# Fitting a nanobody to a helix and its neighbouring loops on P-II

A largely polar protein surface is difficult to grip. Its side chains and exposed backbone already form hydrogen bonds with water, so a binder must replace the bonds it disrupts while covering what nonpolar surface there is. The site considered here, a helical face and adjacent loops on the bacterial nitrogen regulatory protein P-II, posed this problem for a nanobody.

Target sequence: MKKLEIIIKPEKLEDLKMILDECKANGIMITNIMGYGNQKGYKQVYRGAEYNVNLLPKVKVETVVDNPIAETIVTKVVNEINTGNYGDGKIFIYDLEDAVRIRTGERGTEAL

Starting nanobody: QVQLVESGGGLVQAGGSLRLSCAASESLSSFFMVGWFRQAPGPEREFVATILVETGVTYYRNSVKGRFTISRDNAKNTVYLQMNNMKPEDTAVYYCAAKKPDSTGRTGRYQYWGQGTQVTVSS

Folding the sequences together gives this model.
């Protein structure tokens, strides 16, 4: 089992939801976050002065899936979310030791 | 005007091999991703393989991993799909597709598509 933690631009959330639905990733968690980058931000002009904007809104989407489904999701996200620009996001992939469905006590992939 | 031209399709026996070529009308370095899709008779075009041009990193559909290899020759502006141990379910029209960076960040779709080449795997 894998836990996927997918961090993307807010405007890509609907595209990501479609990908996860196509892959039948049941149960997703969505959190609004602020991303802080040490690399290239973008410049914003305010009252004629330039500023670096390096604290940006992002969306974190988490889901737990079987290993084949995780690989399919990663591949689809790279294909469909990637614009070739900085700030497209990252996917963190975790090995999940176990999962438990509270109602039934089922463990592992049966709990998903 | 970007053009992608596929070649190398045809008839192959199950278990056989075939190599597709996708010749681009401009330098591969102008794209950040080049990939292969296929469409069997039926509803939808499905992803097969892609290569990120700058890094050489590759991704594959699960069902073709270990059998298919995407590669590129920058000097020839060509991307290849080597298909080994072919199966009847690999029968489809294969399309080359490519993306250029989008400065607005609004689209992640493949923008450029070839005409397709037929691949048929017989029993």

All structures were computed, and the effect of each substitution was inferred from the modelled interface rather than measured. Each round began from the best design so far, called the parent. Residues are numbered sequentially along each chain, not by an antibody scheme, and all substitutions are in the binder.

## Round 1: Arg106→Leu

Arg106, in the binder's CDR3 loop, only grazed target Lys12. With leucine there, the binder was predicted to rank alongside the parent, which stayed in place. Leu106 formed a backbone hydrogen bond to target Lys12, while binder Met33 lost its packing against target Asn79. The two changes may have cancelled out.

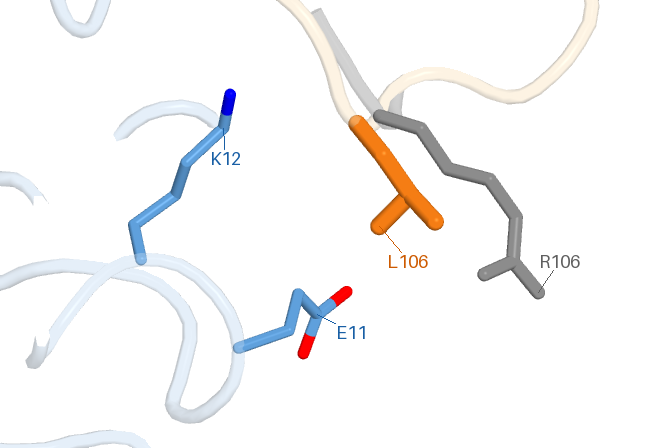
Arg106→Leu near target Glu11 and Lys12, with the old side chain gray, the new one orange and target residues blue. Only one of the repeated predictions is pictured each time, with dashes for its possible hydrogen bonds; the discussion ignores those that don't recur across predictions.

## Round 2: Tyr59→Arg

Tyr59 in CDR2 lay against target Thr75 and Val78. Introducing arginine gave much looser predicted binding, and the variant was dropped. No reliable pose emerged. A flexible, charged side chain probably could not replace a flat ring over these small, methyl-bearing residues.

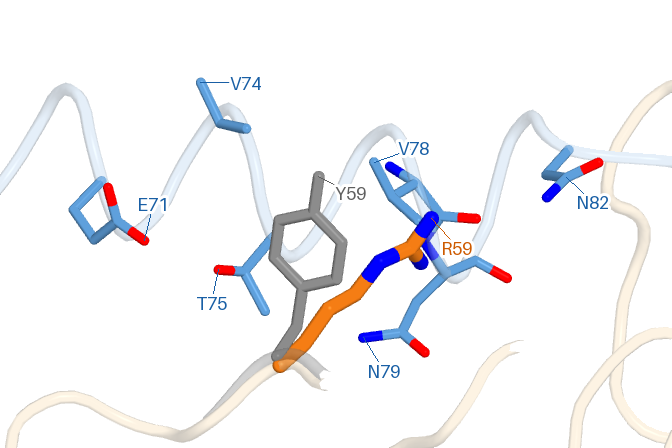
Tyr59→Arg laid onto the parent's pose, with target Glu71, Val74, Thr75, Val78, Asn79 and Asn82.

## Round 3: Gly105→Ala

Gly105 in CDR3 made marginal contact with target Lys12. Once alanine was in place, the modelled binder held the target about as before, so the parent was kept. Ala105 merely brushed target Lys12 and Thr83, suggesting that the added methyl buried little surface.

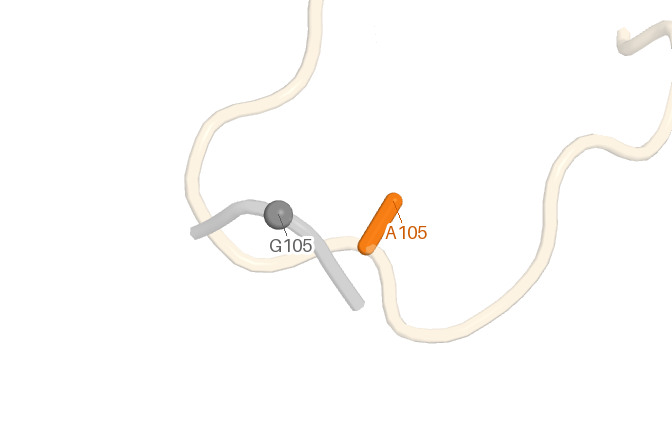
Gly105→Ala, with the parent laid onto the new pose and no target residue near enough to draw.

## Round 4: Tyr110→Trp

Tyr110 in CDR3 formed a hydrogen bond with target Asn79. The tryptophan variant showed a large loss of predicted affinity and was discarded. Its placement was uncertain, but tryptophan is bulkier and lacks tyrosine's hydroxyl, and either difference could have spoiled the fit to the target's amide.

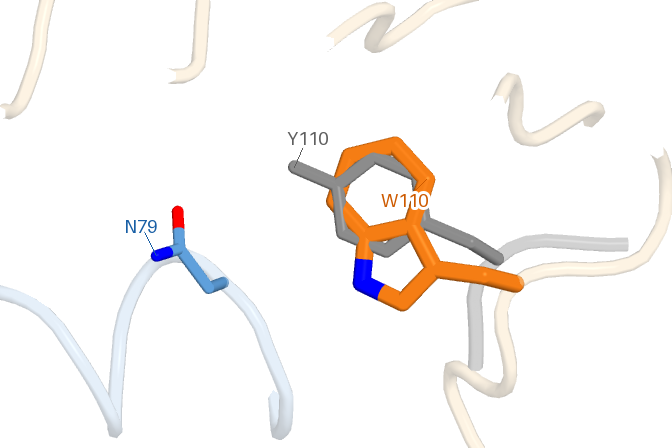
Tyr110→Trp beside target Asn79.

## Round 5: Thr50→Leu

Thr50 in CDR2 scarcely reached target Asn79. In terms of predicted binding, leucine was an improvement, and this variant became the parent. Leu50 packed against target Asn79, probably because its longer side chain closed a gap. That apparently outweighed two losses: binder Lys65 stopped packing against target Glu71, and binder Lys99 lost its hydrogen bond to the backbone of target Asn82.

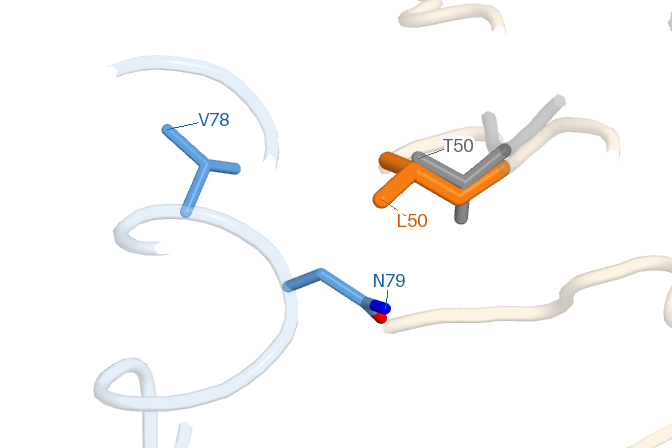
Thr50→Leu beside target Val78 and Asn79.

## Round 6: Lys99→Asn + Asp102→Thr

In CDR3, Lys99 donated a hydrogen bond to the backbone of target Asn79, and Asp102 made a backbone hydrogen bond to target Asn85. Following both substitutions, predicted binding was sharply reduced, and the parent stood. There was no dependable pose. Asparagine may have been too short to replace lysine, although the two effects could not be separated.

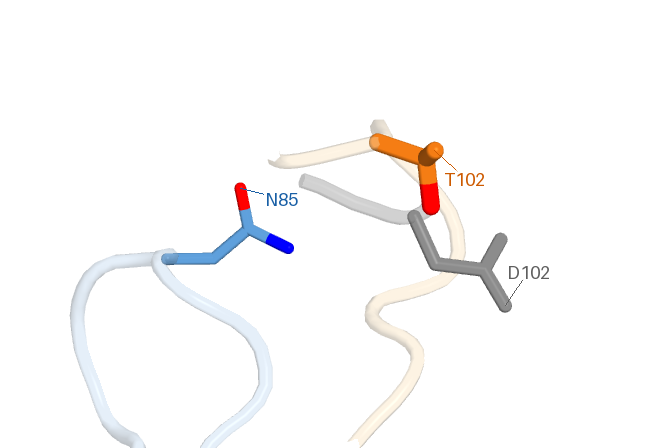
Asp102→Thr beside target Asn85.

## Round 7: Phe32→Asn + Tyr110→Leu

Phe32 in CDR1 covered target Asn82, Thr83 and Gly84, while binder Tyr110 both packed against and hydrogen-bonded to target Asn79. With the pair substituted, the binder ranked far below the parent in the predictions and was set aside.

Asn32 hydrogen-bonded to target Asn82 and still met Gly84, but Leu110 hardly reached target Asn79, and binder Phe47 lost its packing there too. New contacts from binder Asn62 and Lys99 did not compensate. Removing either ring could explain the decline.

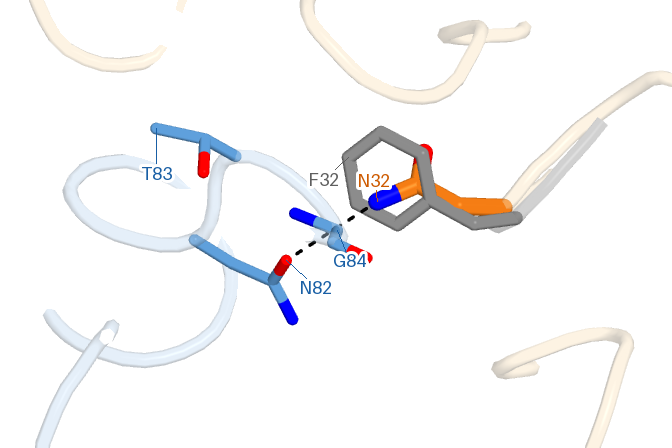
Phe32→Asn with target Asn82, Thr83 and Gly84.

## Round 8: Phe32→Tyr + Leu52→Gly

Binder Phe32 rested on the target loop from Asn82 to Gly84, and Leu52 in CDR2 lightly touched target Val78 and Asn82. Introducing tyrosine and glycine gave far looser computed binding, so neither was kept. The complex could not be modelled with confidence. The added hydroxyl might have fitted poorly, or glycine might have left CDR2 less well supported.

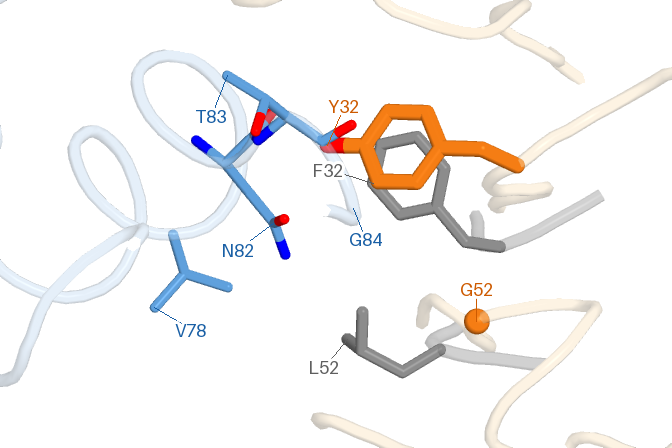
Phe32→Tyr + Leu52→Gly with target Val78, Asn82, Thr83 and Gly84.

## Round 9: Tyr59→Leu

Binder Tyr59 still lay over target Thr75 and Val78. Once leucine replaced it, the binder was predicted to hold the target much more loosely, and tyrosine stayed. No trustworthy pose was found. Taken with the arginine result, this suggested that the ring's broad shape mattered and that hydrophobicity alone was insufficient.

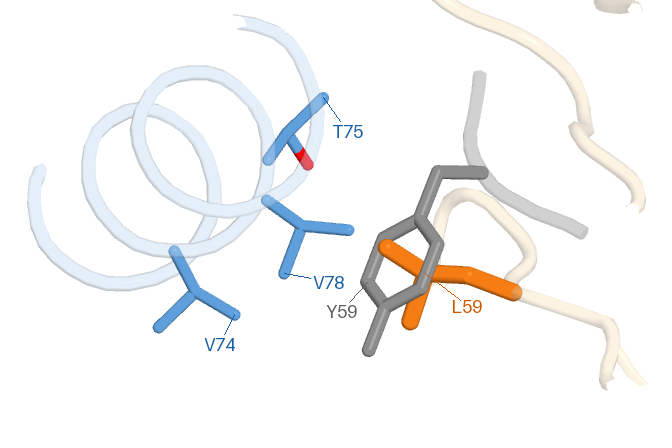
Tyr59→Leu with target Val74, Thr75 and Val78.

## Round 10: Leu50→Ile

Binder Leu50 sat against target Asn79. The isoleucine variant lost predicted affinity and was not carried forward. Ile50 kept that contact, but Phe47 in the binder's framework no longer packed against target Asn79. Branching at the β-carbon, next to the backbone, may have disturbed the local fit.

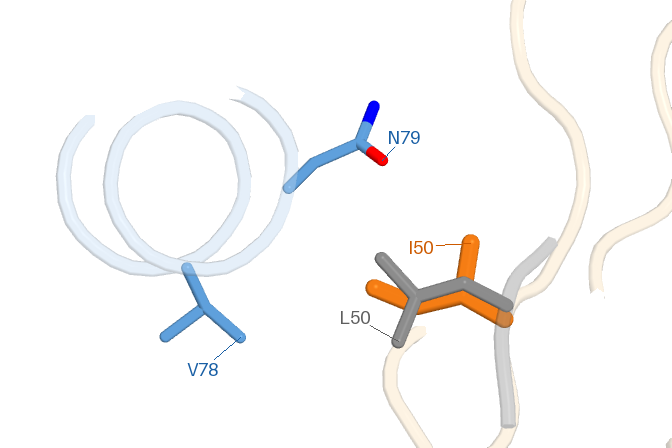
Leu50→Ile beside target Val78 and Asn79.

## Round 11: Gly108→Ser

Gly108 in CDR3 skimmed target Lys12, Asn79, Glu80, Asn82 and Thr83. For modelled binding, serine was a step up from the parent, and it was carried forward with Leu50. Ser108 hydrogen-bonded to the backbone of target Glu80 and packed against Ile81. Carbonyls near the end of a helix often lack partners within it, which plausibly made a small hydroxyl useful here.

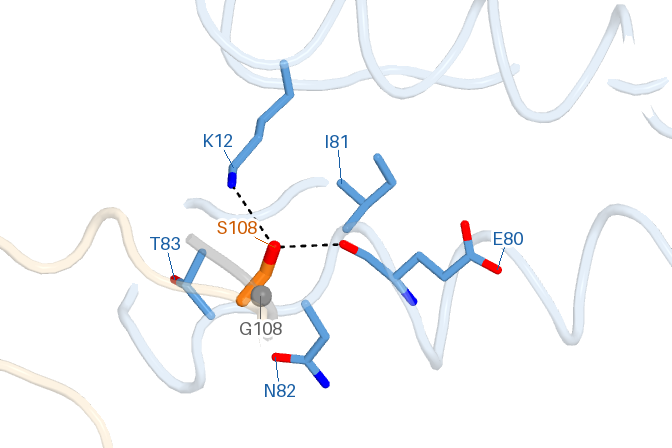
Gly108→Ser among target Lys12, Glu80, Ile81, Asn82 and Thr83.

## Round 12: Met33→Ser

Met33 in CDR1 stretched across target Val78, Asn79 and Asn82. Following the change to serine, computed binding was greatly reduced, so methionine was retained.

Ser33 hydrogen-bonded to target Asn79, but the pose shifted. Binder Phe32 lost its packing against target Thr83 and Gly84, as did binder Phe47 against target Asn79, while contacts appeared at target Pro68 and Asp15. Methionine's bulk had probably helped seat the surrounding interface.

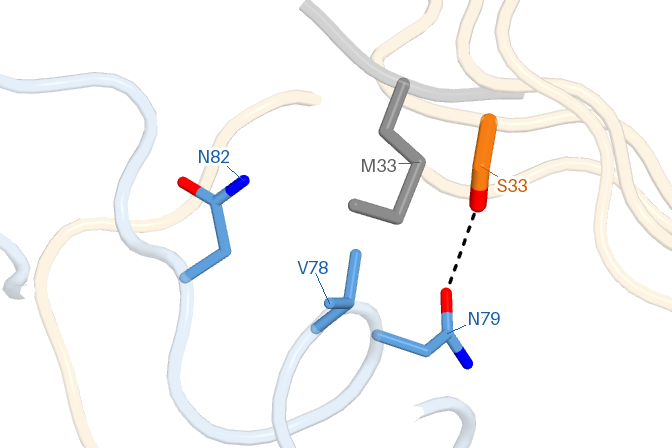
Met33→Ser with target Val78, Asn79 and Asn82.

## Round 13: Pro101→Ala + Arg106→Leu

In CDR3, Pro101 brushed target Thr83, Gly84 and Asn85, and Arg106 by now made a backbone hydrogen bond to target Lys12. With both substitutions, the binder was predicted to rank above the parent and took its place.

Ala101 remained peripheral. Leu106 kept the backbone bond and added packing against target Glu11, while binder Gly105 gained a backbone hydrogen bond to target Lys9. Since Arg106→Leu alone had been neutral in round 1, the gain may have come from removing proline's constraint, from leucine in its changed surroundings, or from both.

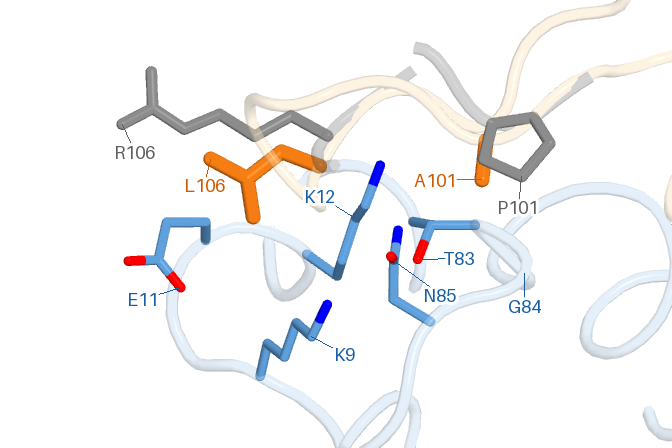
Pro101→Ala + Arg106→Leu with target Lys9, Glu11, Lys12, Thr83, Gly84 and Asn85.

## Round 14: Leu52→Ile + Tyr110→Val

Binder Leu52 just reached target Val78 and Asn82, while binder Tyr110 held target Asn79 through packing and a hydrogen bond. Introducing isoleucine and valine produced much looser predicted binding, and the parent remained. No clear pose resulted. Losing tyrosine was the likelier cause, though the pairing left this unproven.

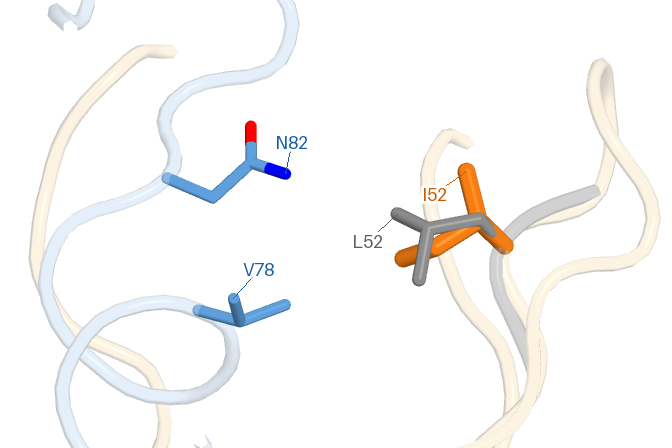
Leu52→Ile laid onto the parent's pose, with target Val78 and Asn82.

## Round 15: Tyr110→Ile

Here binder Tyr110, the partner of target Asn79, was changed alone. Once it became isoleucine, the binder was expected to bind far more loosely, and the variant was dropped. It could not be placed reliably. Isoleucine has neither tyrosine's reach nor its hydroxyl, and that combination was missing from every replacement tried here, which suggested it mattered.

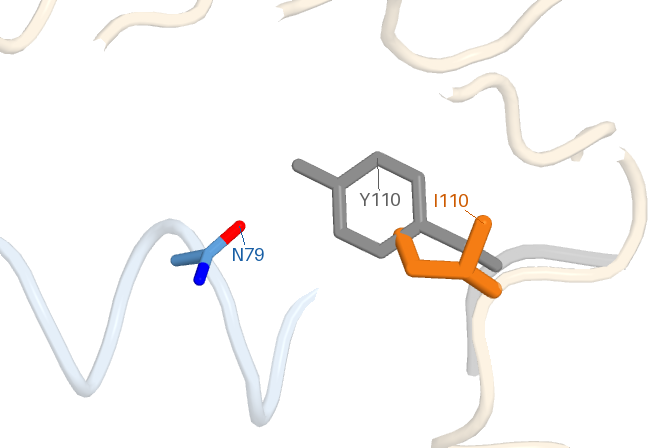
Tyr110→Ile laid onto the parent's pose, with target Asn79.

## Round 16: Phe32→Leu

Binder Phe32 covered target Asn82, Thr83 and Gly84. The leucine variant showed a loss of predicted affinity and was not kept.

Leu32 touched the same residues, and binder Asn62, Lys65 and Asp102 gained contacts. However, binder Met33 lost packing against target Val78 and Asn79, as did binder Leu50 against target Val78. The ring may have helped position these side chains on the helix.

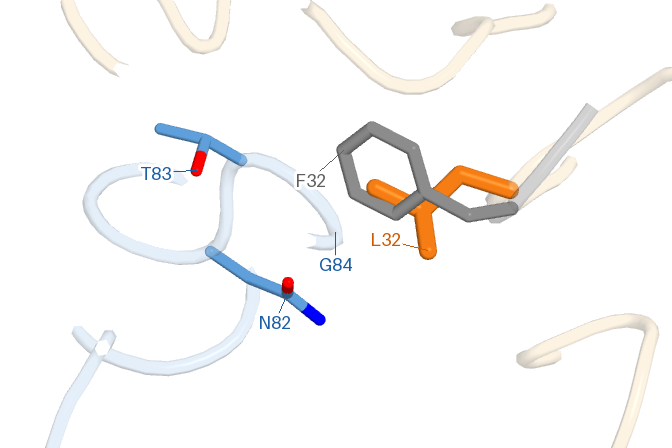
Phe32→Leu with target Asn82, Thr83 and Gly84.

## Round 17: Leu106→Arg + Thr107→His

In CDR3, Leu106 packed against target Glu11 and made a backbone hydrogen bond to target Lys12, while binder Thr107 grazed target Asn82 and Thr83. In predicted binding, the pair was a step backward, leaving the parent unchanged.

Arg106 kept the bond but not the packing, and His107 only skimmed target Lys12 and Thr83. Binder Asp102 gained a backbone hydrogen bond to target Asn85, but bonds were lost from binder Gly105 to target Lys9 and Thr83, and from binder Ser108 to target Lys12. Either substitution could have unsettled the loop.

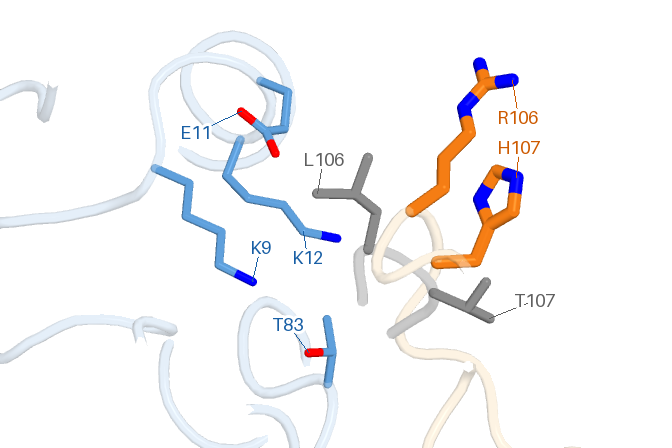
Leu106→Arg + Thr107→His with target Lys9, Glu11, Lys12 and Thr83.

## Round 18: Leu50→Val

In this parent, Leu50 lay against both target Val78 and Asn79. Following the change to valine, predicted binding was greatly reduced, and leucine stayed. Val50 retained only a glancing contact with target Asn79, probably because it was too short to fill the space.

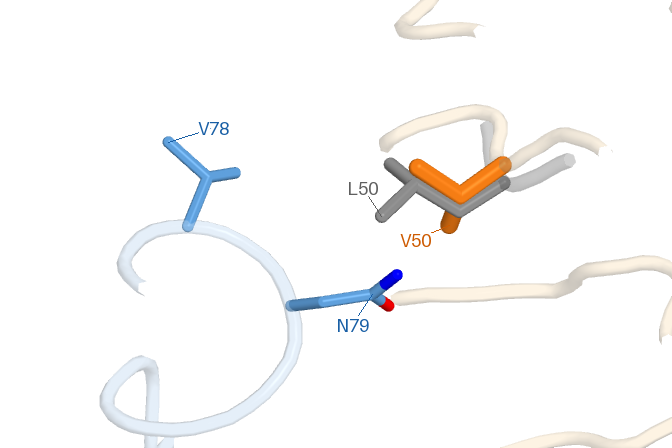
Leu50→Val beside target Val78 and Asn79.

## The resulting design

The best design came from round 13 and carried Thr50→Leu + Pro101→Ala + Arg106→Leu + Gly108→Ser. It was predicted to bind far better than the starting nanobody, with a confidently modelled interface.

Final sequence: QVQLVESGGGLVQAGGSLRLSCAASESLSSFFMVGWFRQAPGPEREFVALILVETGVTYYRNSVKGRFTISRDNAKNTVYLQMNNMKPEDTAVYYCAAKKADSTGLTSRYQYWGQGTQVTVSS

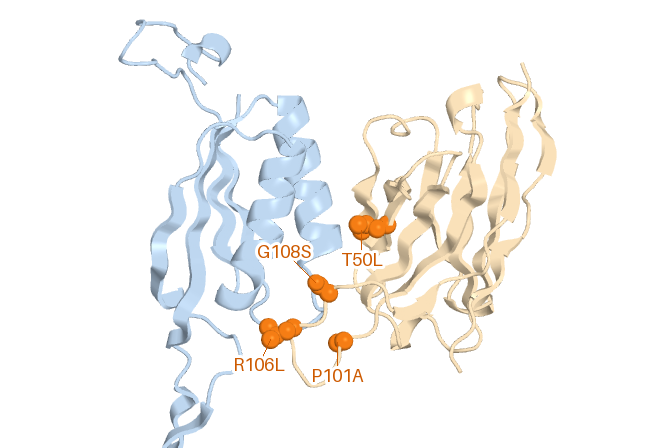
The final complex, with the target pale blue, the binder pale orange and side chains that differ from the start as orange spheres.

## What this target wants from a binder

The predictions favored large, closely fitting side chains around target Thr75, Val78, Asn79 and Asn82. On the binder, that meant tyrosine's ring at 59, methionine's length at 33, and a tyrosine at 110 that could both cover and hydrogen-bond to target Asn79. At binder position 50, leucine was preferred to the β-branched threonine, isoleucine and valine. Over the target loop from Asn82 to Gly84, binder Phe32 did better than leucine.

In CDR3, the predictions favored a small hydrogen-bond donor, Ser108, facing the target's backbone. Ala101 and Leu106 were supported as a pair, and Lys99 and Asp102 fared better than their joint replacement.

The computed results argued against shortening the central side chains, swapping their rings for aliphatic or charged groups, or enlarging Tyr110 to tryptophan. Even on this polar surface, they did not favor giving up broad packing to gain a hydrogen bond.